The target is a bacterial transcriptional regulator, or possibly one domain of it.

Target sequence: MDATHRRFASECFNAAWDLLAKRDRTPEEVDEMIDLAHASRWHWTQTKECTPSNLAVGAWQLSRVYAVAGRQDDALHHGQVSLRLCRDNDLSAFHEGYAYEALARAASDPDRGRYLAIAHDLASRVEDEESREALLADLATV

Starting minibinder, 64 residues: RKRIEEILEEIEESGDADGFRILLIFYLFLKDMGIMDDEDEEDYKLLIKRMRKFFEEEAEEKEQ

Folding the sequences together gives this model.
């Protein structure tokens, strides 16, 4: 039972990502992408071994799928959820940096500019080179 | 489901630098969530190798 929830949480996350990676999405694919991201998060909440990272990254994915769908209020909400999880659980600069990336992508100026500045500062504190470069590259697309 | 090698070949042939970035972020999040298995680790290493080669070759072309 618990192993089944963990498996579906992973599979739904991966499936949502496959849709996020597409250049073009039909309206049905956008709906499916959102459904999968929500299902992934729900399955994590049912998993005894769920970690704060599981939930924070899940919230980030929800923020991104809503941003891609053009639903900025929902994207902002889930970015805020991701940030709260990062702060409440002392997650890494990589996690918190991506929470601010999500907020910046969802927000309007001047909040966008403020969130970007914070995310860049956090990126400078990410020790792993590939992780730092990935975050910086995503920030450049905001 | 495509194999990672086929996906990387498509990205390289199309010249789609964003394709590399999207895959990189995916594997980094799998690692952070603790759901990256041995096959994922091998795929990640291949991604890094091919991505670096792609951008090195692109830089050389611009110098000419």
């Amino acid at each position: 039972m618990d192993a089944t929830h963990r498996r579906f949480a992973s599979e739904c996350f991966n499936a949502a990502w496959d849709l996020l990676a597409k250049r073009d999405r039909t309206p049905e694919e956008v709906d499916e992408m959102i459904d999968l991201a929500h299902a992934s998060r729900w399955h994590w909440t049912q998993t005894k071994e769920c970690t704060p990272s599981n939930l924070a990254v899940g919230a980030w994915q929800l923020s991104r799928v809503y941003a891609v769908a053009g639903r900025q209020d929902d994207a902002l909400h889930h970015g805020q959820v991701s940030l709260r999880l990062c702060r409440d659980n002392d997650l890494s600069a990589f996690h918190e940096g991506y929470a601010y990336e999500a907020l910046a992508r969802a927000a309007s100026d001047p909040d966008r500019g403020r969130y970007l500045a914070i995310a860049h500062d956090l990126a400078s504190r990410v020790e792993d080179e590939e992780s730092r470069e990935a975050l910086l590259a995503d920030l450049a697309t905001v | 489901r495509k194999r990672i090698e086929e996906i990387l070949e498509e990205i390289e042939e199309s010249g789609d630098a964003d394709g590399f970035r999207i895959l990189l972020i995916f594997y980094l999040f799998l690692k952070d969530m603790g759901i990256m298995d041995d096959e994922d680790e091998e795929d990640y290493k291949l991604l890094i190798k091919r991505m670096r080669k792609f951008f090195e070759e692109e830089a050389e072309e611009k110098e000419q």

The site is almost entirely helical. Target residues F13, W17, V57, W60, F94 and Y98 form a largely aromatic surface, with polar and charged groups such as N14, R23, S53, E130 and D138 around it. The binder lays its second helix across this surface, while its third helix reaches target E130. All structures and binding outcomes described here are computed predictions, not measurements. Each mutant is made from, and compared with, the best design so far, called the reference.

The first mutant is R21K/L24Y, in helix 2. Binder R21 lies against target A137 and forms a salt bridge with D138, while binder L24 rests on target A134. If we introduce this pair, predicted binding loosens. The binder cannot be placed reliably, so no contacts tell us whether the shorter cation or the bulkier ring is responsible.

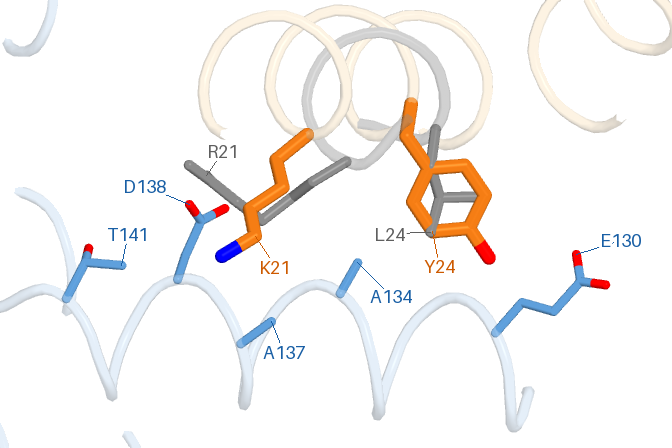
R21K/L24Y near target A134, A137 and D138, with old side chains gray, new ones orange and target residues blue. In every panel, a dashed line is a polar contact in that particular model; the discussion ignores those that don't recur across predictions.

D32E lengthens an acid at the end of helix 2 that touches target F94 and H95 and shares a backbone hydrogen bond with S53. In this binder, the edit boosts predicted binding, and it enters the reference. Glutamate keeps the same partners, so the contacts do not explain the gain, though an extra methylene may let it meet them with less strain.

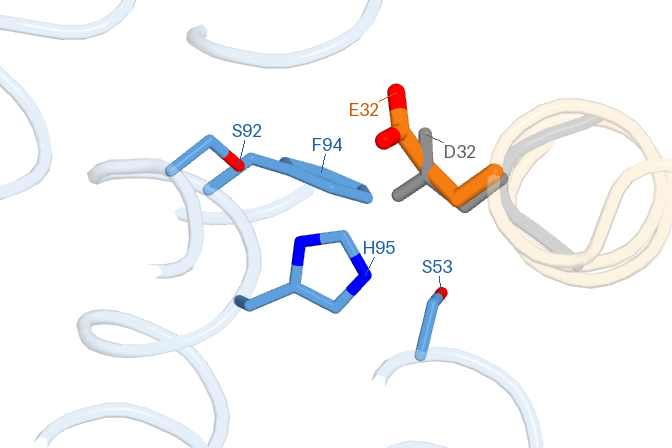
D32E beside target S53, F94 and H95.

D16N/F29Y alters a loop aspartate paired with target R23, and a helix 2 ring set among target W17, V57, W60, F94 and Y98. Compared with the reference, the prediction is worse. Binder Y29 keeps those neighbours, while N16 trades the salt bridge for simple contact and a hydrogen bond to the backbone of target A21. New contacts form near the binder's N-terminus, but hydrogen bonds to target S53 and N54 disappear. Either the lost charge or a hydroxyl in oily surroundings could be the cost.

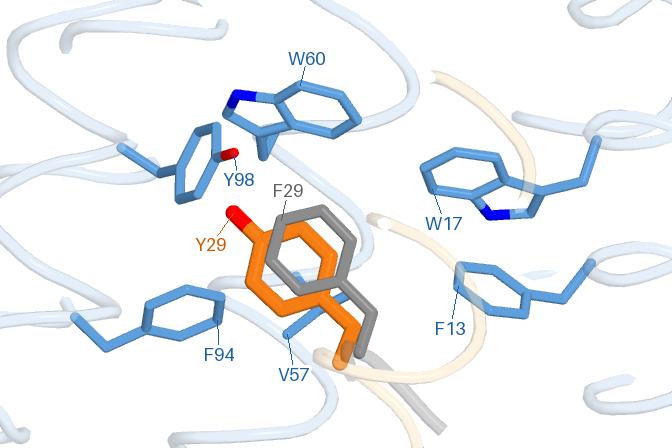
F29Y among target W17, V57, W60, F94 and Y98.

D16Y/L28Y/F29I changes the same two positions along with binder L28, which leans on target F94. The modelled result is a large regression from the reference, with no dependable binding pose. Removing a salt bridge while reshaping two adjacent hydrophobic residues may disturb the fit too much.

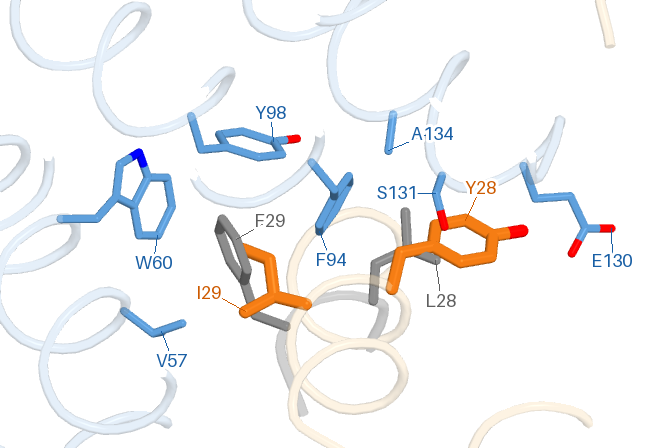
L28Y and F29I near target W60, F94, Y98 and S131.

L28R changes only that leucine beside target F94. Against the target, it makes for a far worse predicted binder. No clear arrangement of the complex emerges; plausibly, a long, charged side chain is costly to bury where a compact hydrocarbon fits.

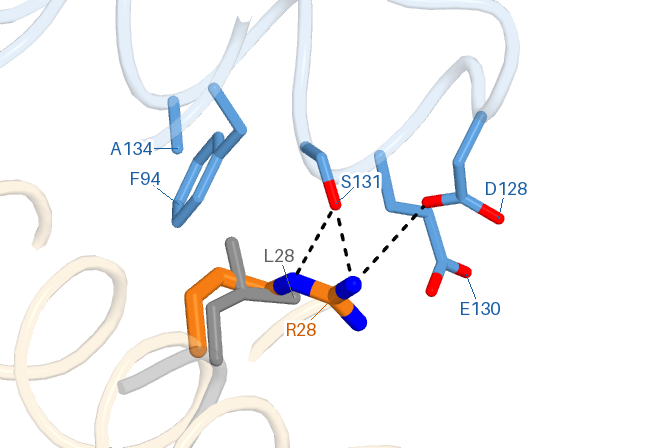
L28R near target F94, E130 and S131.

I22Y replaces a helix 2 isoleucine that contacts target W17 and A21 and has a backbone hydrogen bond with W17. If we introduce it, predicted binding holds about steady, and the reference stays. Tyrosine only grazes target W17, so the contacts leave this tolerance unexplained.

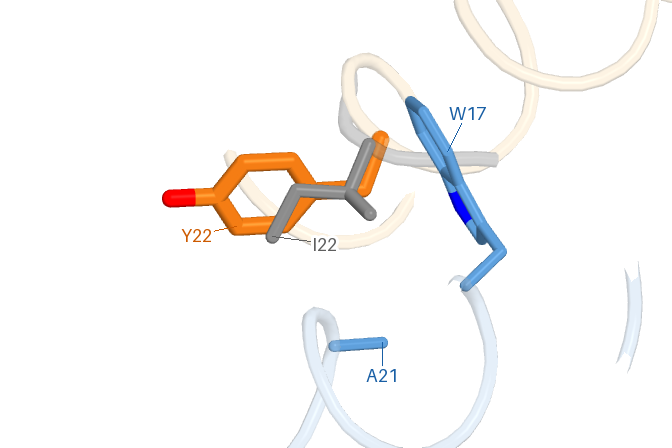
I22Y beside target W17 and A21.

F29L removes the ring that meets target W17, V57, W60, F94 and Y98. In this binder, it hardly alters expected binding and is not kept. Leucine retains the first three partners and adds target F13, but loses F94 and Y98; binder L28 also lets go of target F94. Hydrophobic filling seems to matter more here than aromaticity.

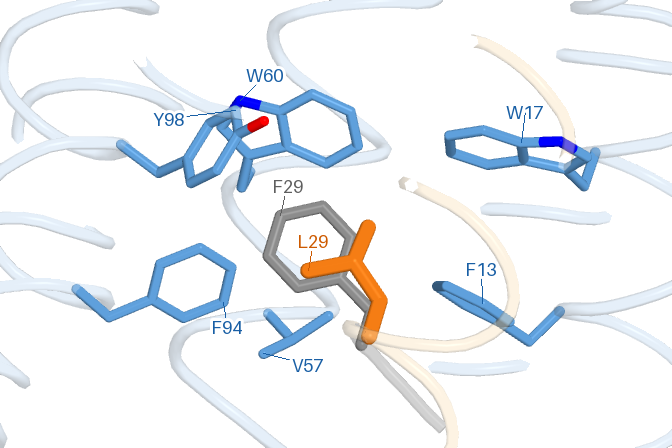
F29L among target F13, W17, V57, W60, F94 and Y98.

In R1S/D16N/F26Y, the old terminal arginine brushes target N14, the aspartate pairs with target R23, and the helix 2 phenylalanine covers target F13, N14 and W17. Set against the reference, the computed outcome is worse. Binder Y26 adds a hydrogen bond to target N14, S1 has no stable partner, and N16 again gives up the salt bridge. Contacts grow around target D18 and R23 while backbone hydrogen bonds with R6, S53 and N54 vanish, suggesting an unfavorable shift in seating.

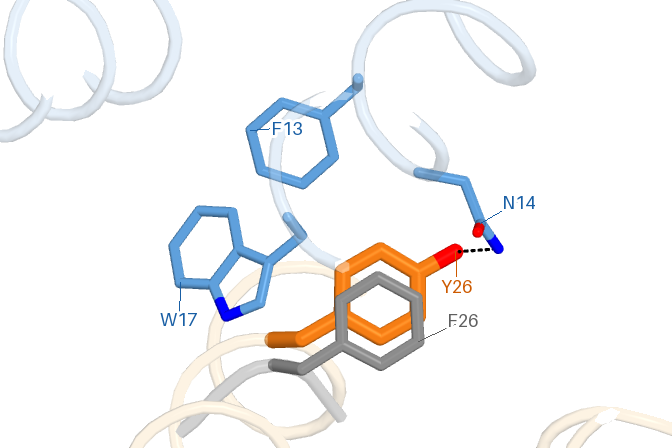
F26Y beside target F13, N14 and W17.

I22L/F26Y combines the same ring edit, over target F13, N14 and W17, with a change to the isoleucine on target W17 and A21. The prediction is an improvement on the reference, and both edits carry forward. Binder L22 keeps the packing without the backbone hydrogen bond, and Y26 again bonds to target N14. A hydroxyl that meets an amide while its ring stays packed is a plausible benefit, though leucine's different branching may also contribute.

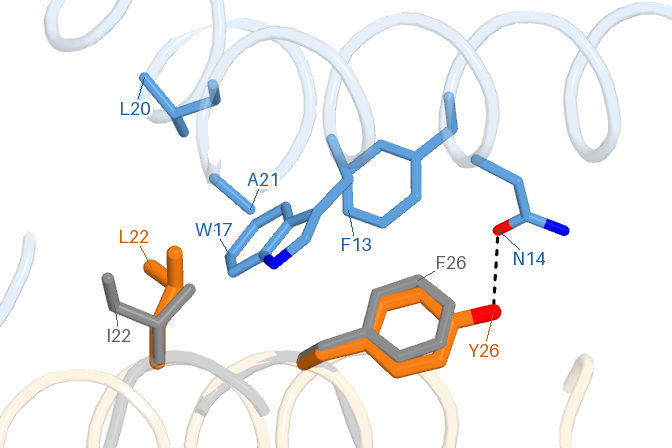
I22L/F26Y with target F13, N14, W17 and A21.

L22I/I48K reverts the leucine on target W17 and A21 and replaces a helix 3 isoleucine lying against target E130. This makes for a worse binder in the prediction. Binder I22 regains its backbone hydrogen bond, but K48 scarcely reaches target E130 despite its opposite charge. Binder Y44 bonds to that glutamate, while contacts from binder L24, L28 and G34 are lost. Either edit could be unsettling helix 2.

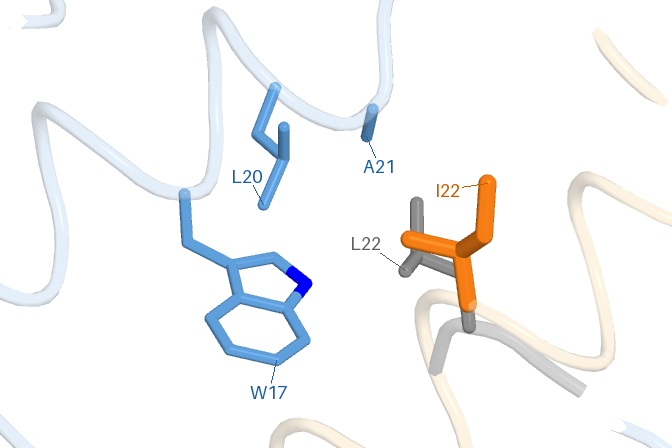
L22I beside target W17, L20 and A21.

D16N/L22M/K45Q changes the partner of target R23, the leucine on target W17 and A21, and a helix 3 lysine with no lasting target contact. If we introduce all three, we see looser modelled binding. Methionine additionally reaches target L20 and glutamine stays free, but asparagine only skims target R23. The missing salt bridge is a reasonable suspect, although D16N has not been tested alone.

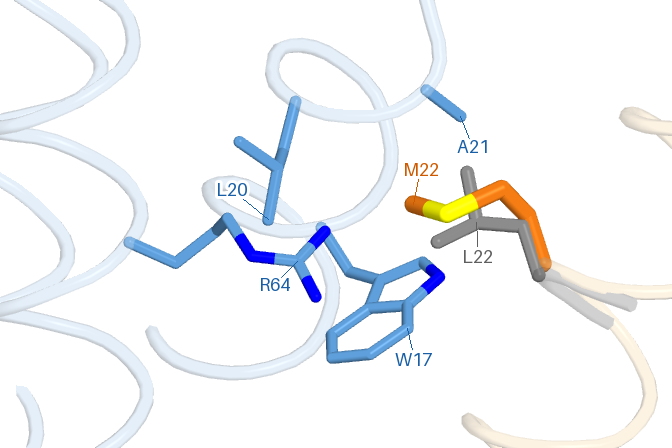
L22M near target W17, L20 and A21.

R21H/F29P replaces the arginine at target A137 and D138 and the ring in the middle of the aromatic surface. In this binder, the pair sharply reduces predicted binding, leaving no trustworthy pose. Proline lacks the backbone NH that a helix needs, so it probably distorts helix 2, and histidine is a shorter, mostly neutral substitute for arginine.

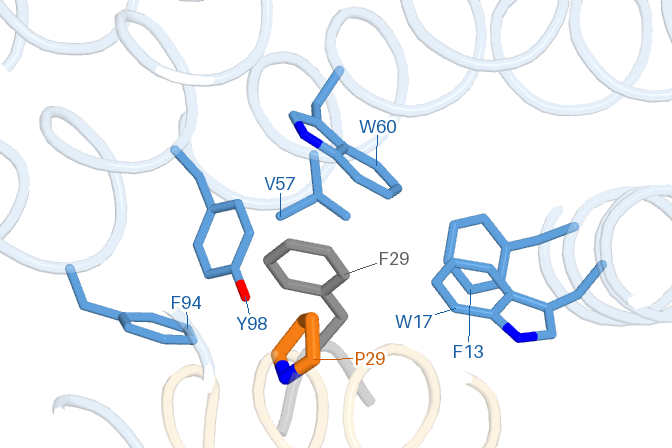
F29P laid onto the reference's pose, among target W17, V57, W60, F94 and Y98.

R21L/Y26I edits that arginine again, together with the tyrosine on target F13, N14 and W17. Relative to the reference, the computed result is far worse. Binder L21 still touches target A137 but cannot pair with D138, and binder I26 retains only target W17. Losing two polar links and much of the ring's coverage likely accounts for the drop.

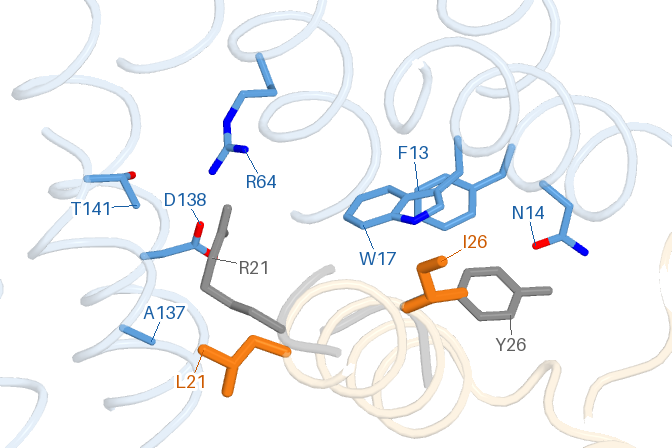
R21L/Y26I with target F13, N14, W17, A137 and D138.

G15E/I25L/Y44H involves a loop glycine with no regular partner, a helix 2 isoleucine on target W17 and Y98, and a helix 3 tyrosine just within reach of target E130. The mutant is a predicted improvement and becomes the reference. Binder L25 adds target W60, binder H44 hydrogen-bonds to target E130, and binder E15 stays unengaged. Elsewhere, binder L22 gains target L20, and binder L24 and L28 settle against target E130, as binder L24 leaves target A134 and binder R52 loses its salt bridge. Fuller packing and the new hydrogen bond may both help, but their shares cannot be separated.

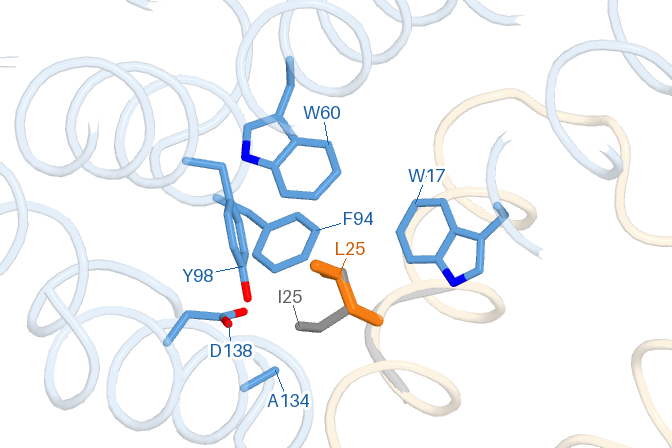
I25L among target W17, W60 and Y98.

K2E/I48R reverses a charge that has no steady target contact and replaces the isoleucine against target E130. Against the target, this is expected to make a worse binder. Yet binder R48 forms a salt bridge with target E130, and binder R3 gains one with target D18, while the new glutamate stays free. The contacts do not account for the decline.

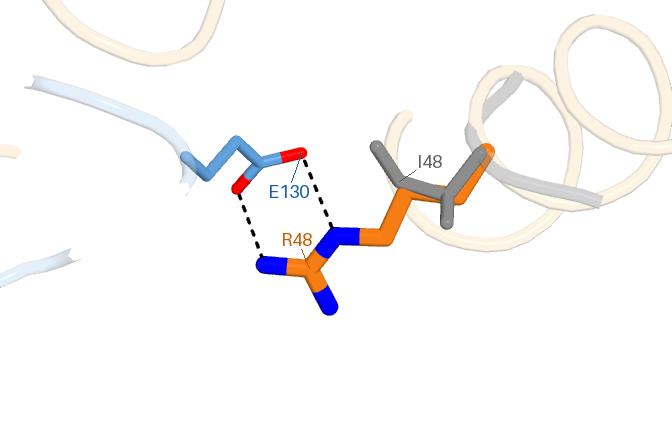
I48R beside target E130.

L28F enlarges the leucine that now touches target F94 and E130. If we introduce it, computed binding is looser. The ring keeps both partners and adds target S131 and A134. Binder R52 recovers its salt bridge with target E130, but binder L24 and H44 lose their hold on that residue, suggesting that the extra bulk displaces its neighbours.

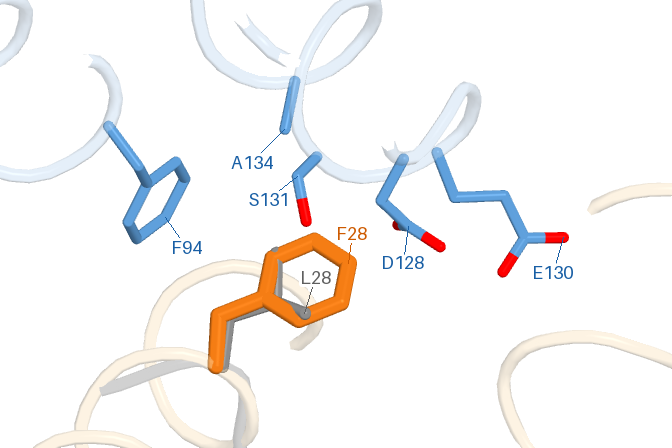
L28F among target F94, E130, S131 and A134.

I7L/D18E changes binder residues in helices 1 and 2, neither in sustained contact with the target. In this binder, the pair reduces predicted binding. Binder L7 remains unengaged and E18 makes only glancing contact with target T141, so the interface offers no clear reason.

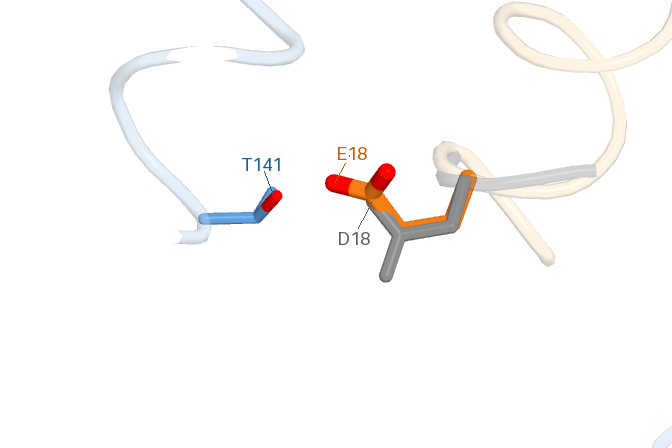
Binder edit D18E near target T141.

The best design overall carries G15E/I22L/I25L/F26Y/D32E/Y44H. It is predicted to bind far better than the starting design, with a confidently modelled interface.

Final sequence: RKRIEEILEEIEESEDADGFRLLLLYYLFLKEMGIMDDEDEEDHKLLIKRMRKFFEEEAEEKEQ

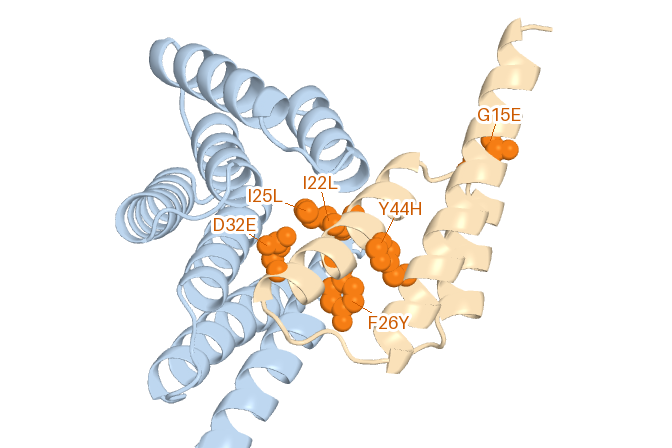
The final complex, with the target pale blue, the binder pale orange and side chains that differ from the start as orange spheres.

The predictions favor a binder whose second helix presents well-fitted hydrophobic side chains to the target's aromatic surface. In the best design these include leucines at binder positions 22, 24, 25 and 28 and phenylalanine at 29, where leucine does about as well. Binder L30, M33 and I35 extend the patch but are untested. Position 28 is demanding, since both arginine and phenylalanine lower predicted binding as single edits.

Around that core, the favored designs place binder Y26 at target N14, binder E32 at target S53, F94 and H95, and binder H44 and I48 at target E130. Only the gain from E32 is shown in isolation. The predictions also favor keeping binder D16, paired with target R23, and binder R21. Every mutant changing either fares worse, though always alongside other edits, and R21 is not among the final design's steady contacts. They argue against proline within helix 2, against small or branched replacements of the ring at 26, and against a cation at 48, each on evidence from combined edits. Added contacts and salt bridges do not by themselves mean tighter predicted binding.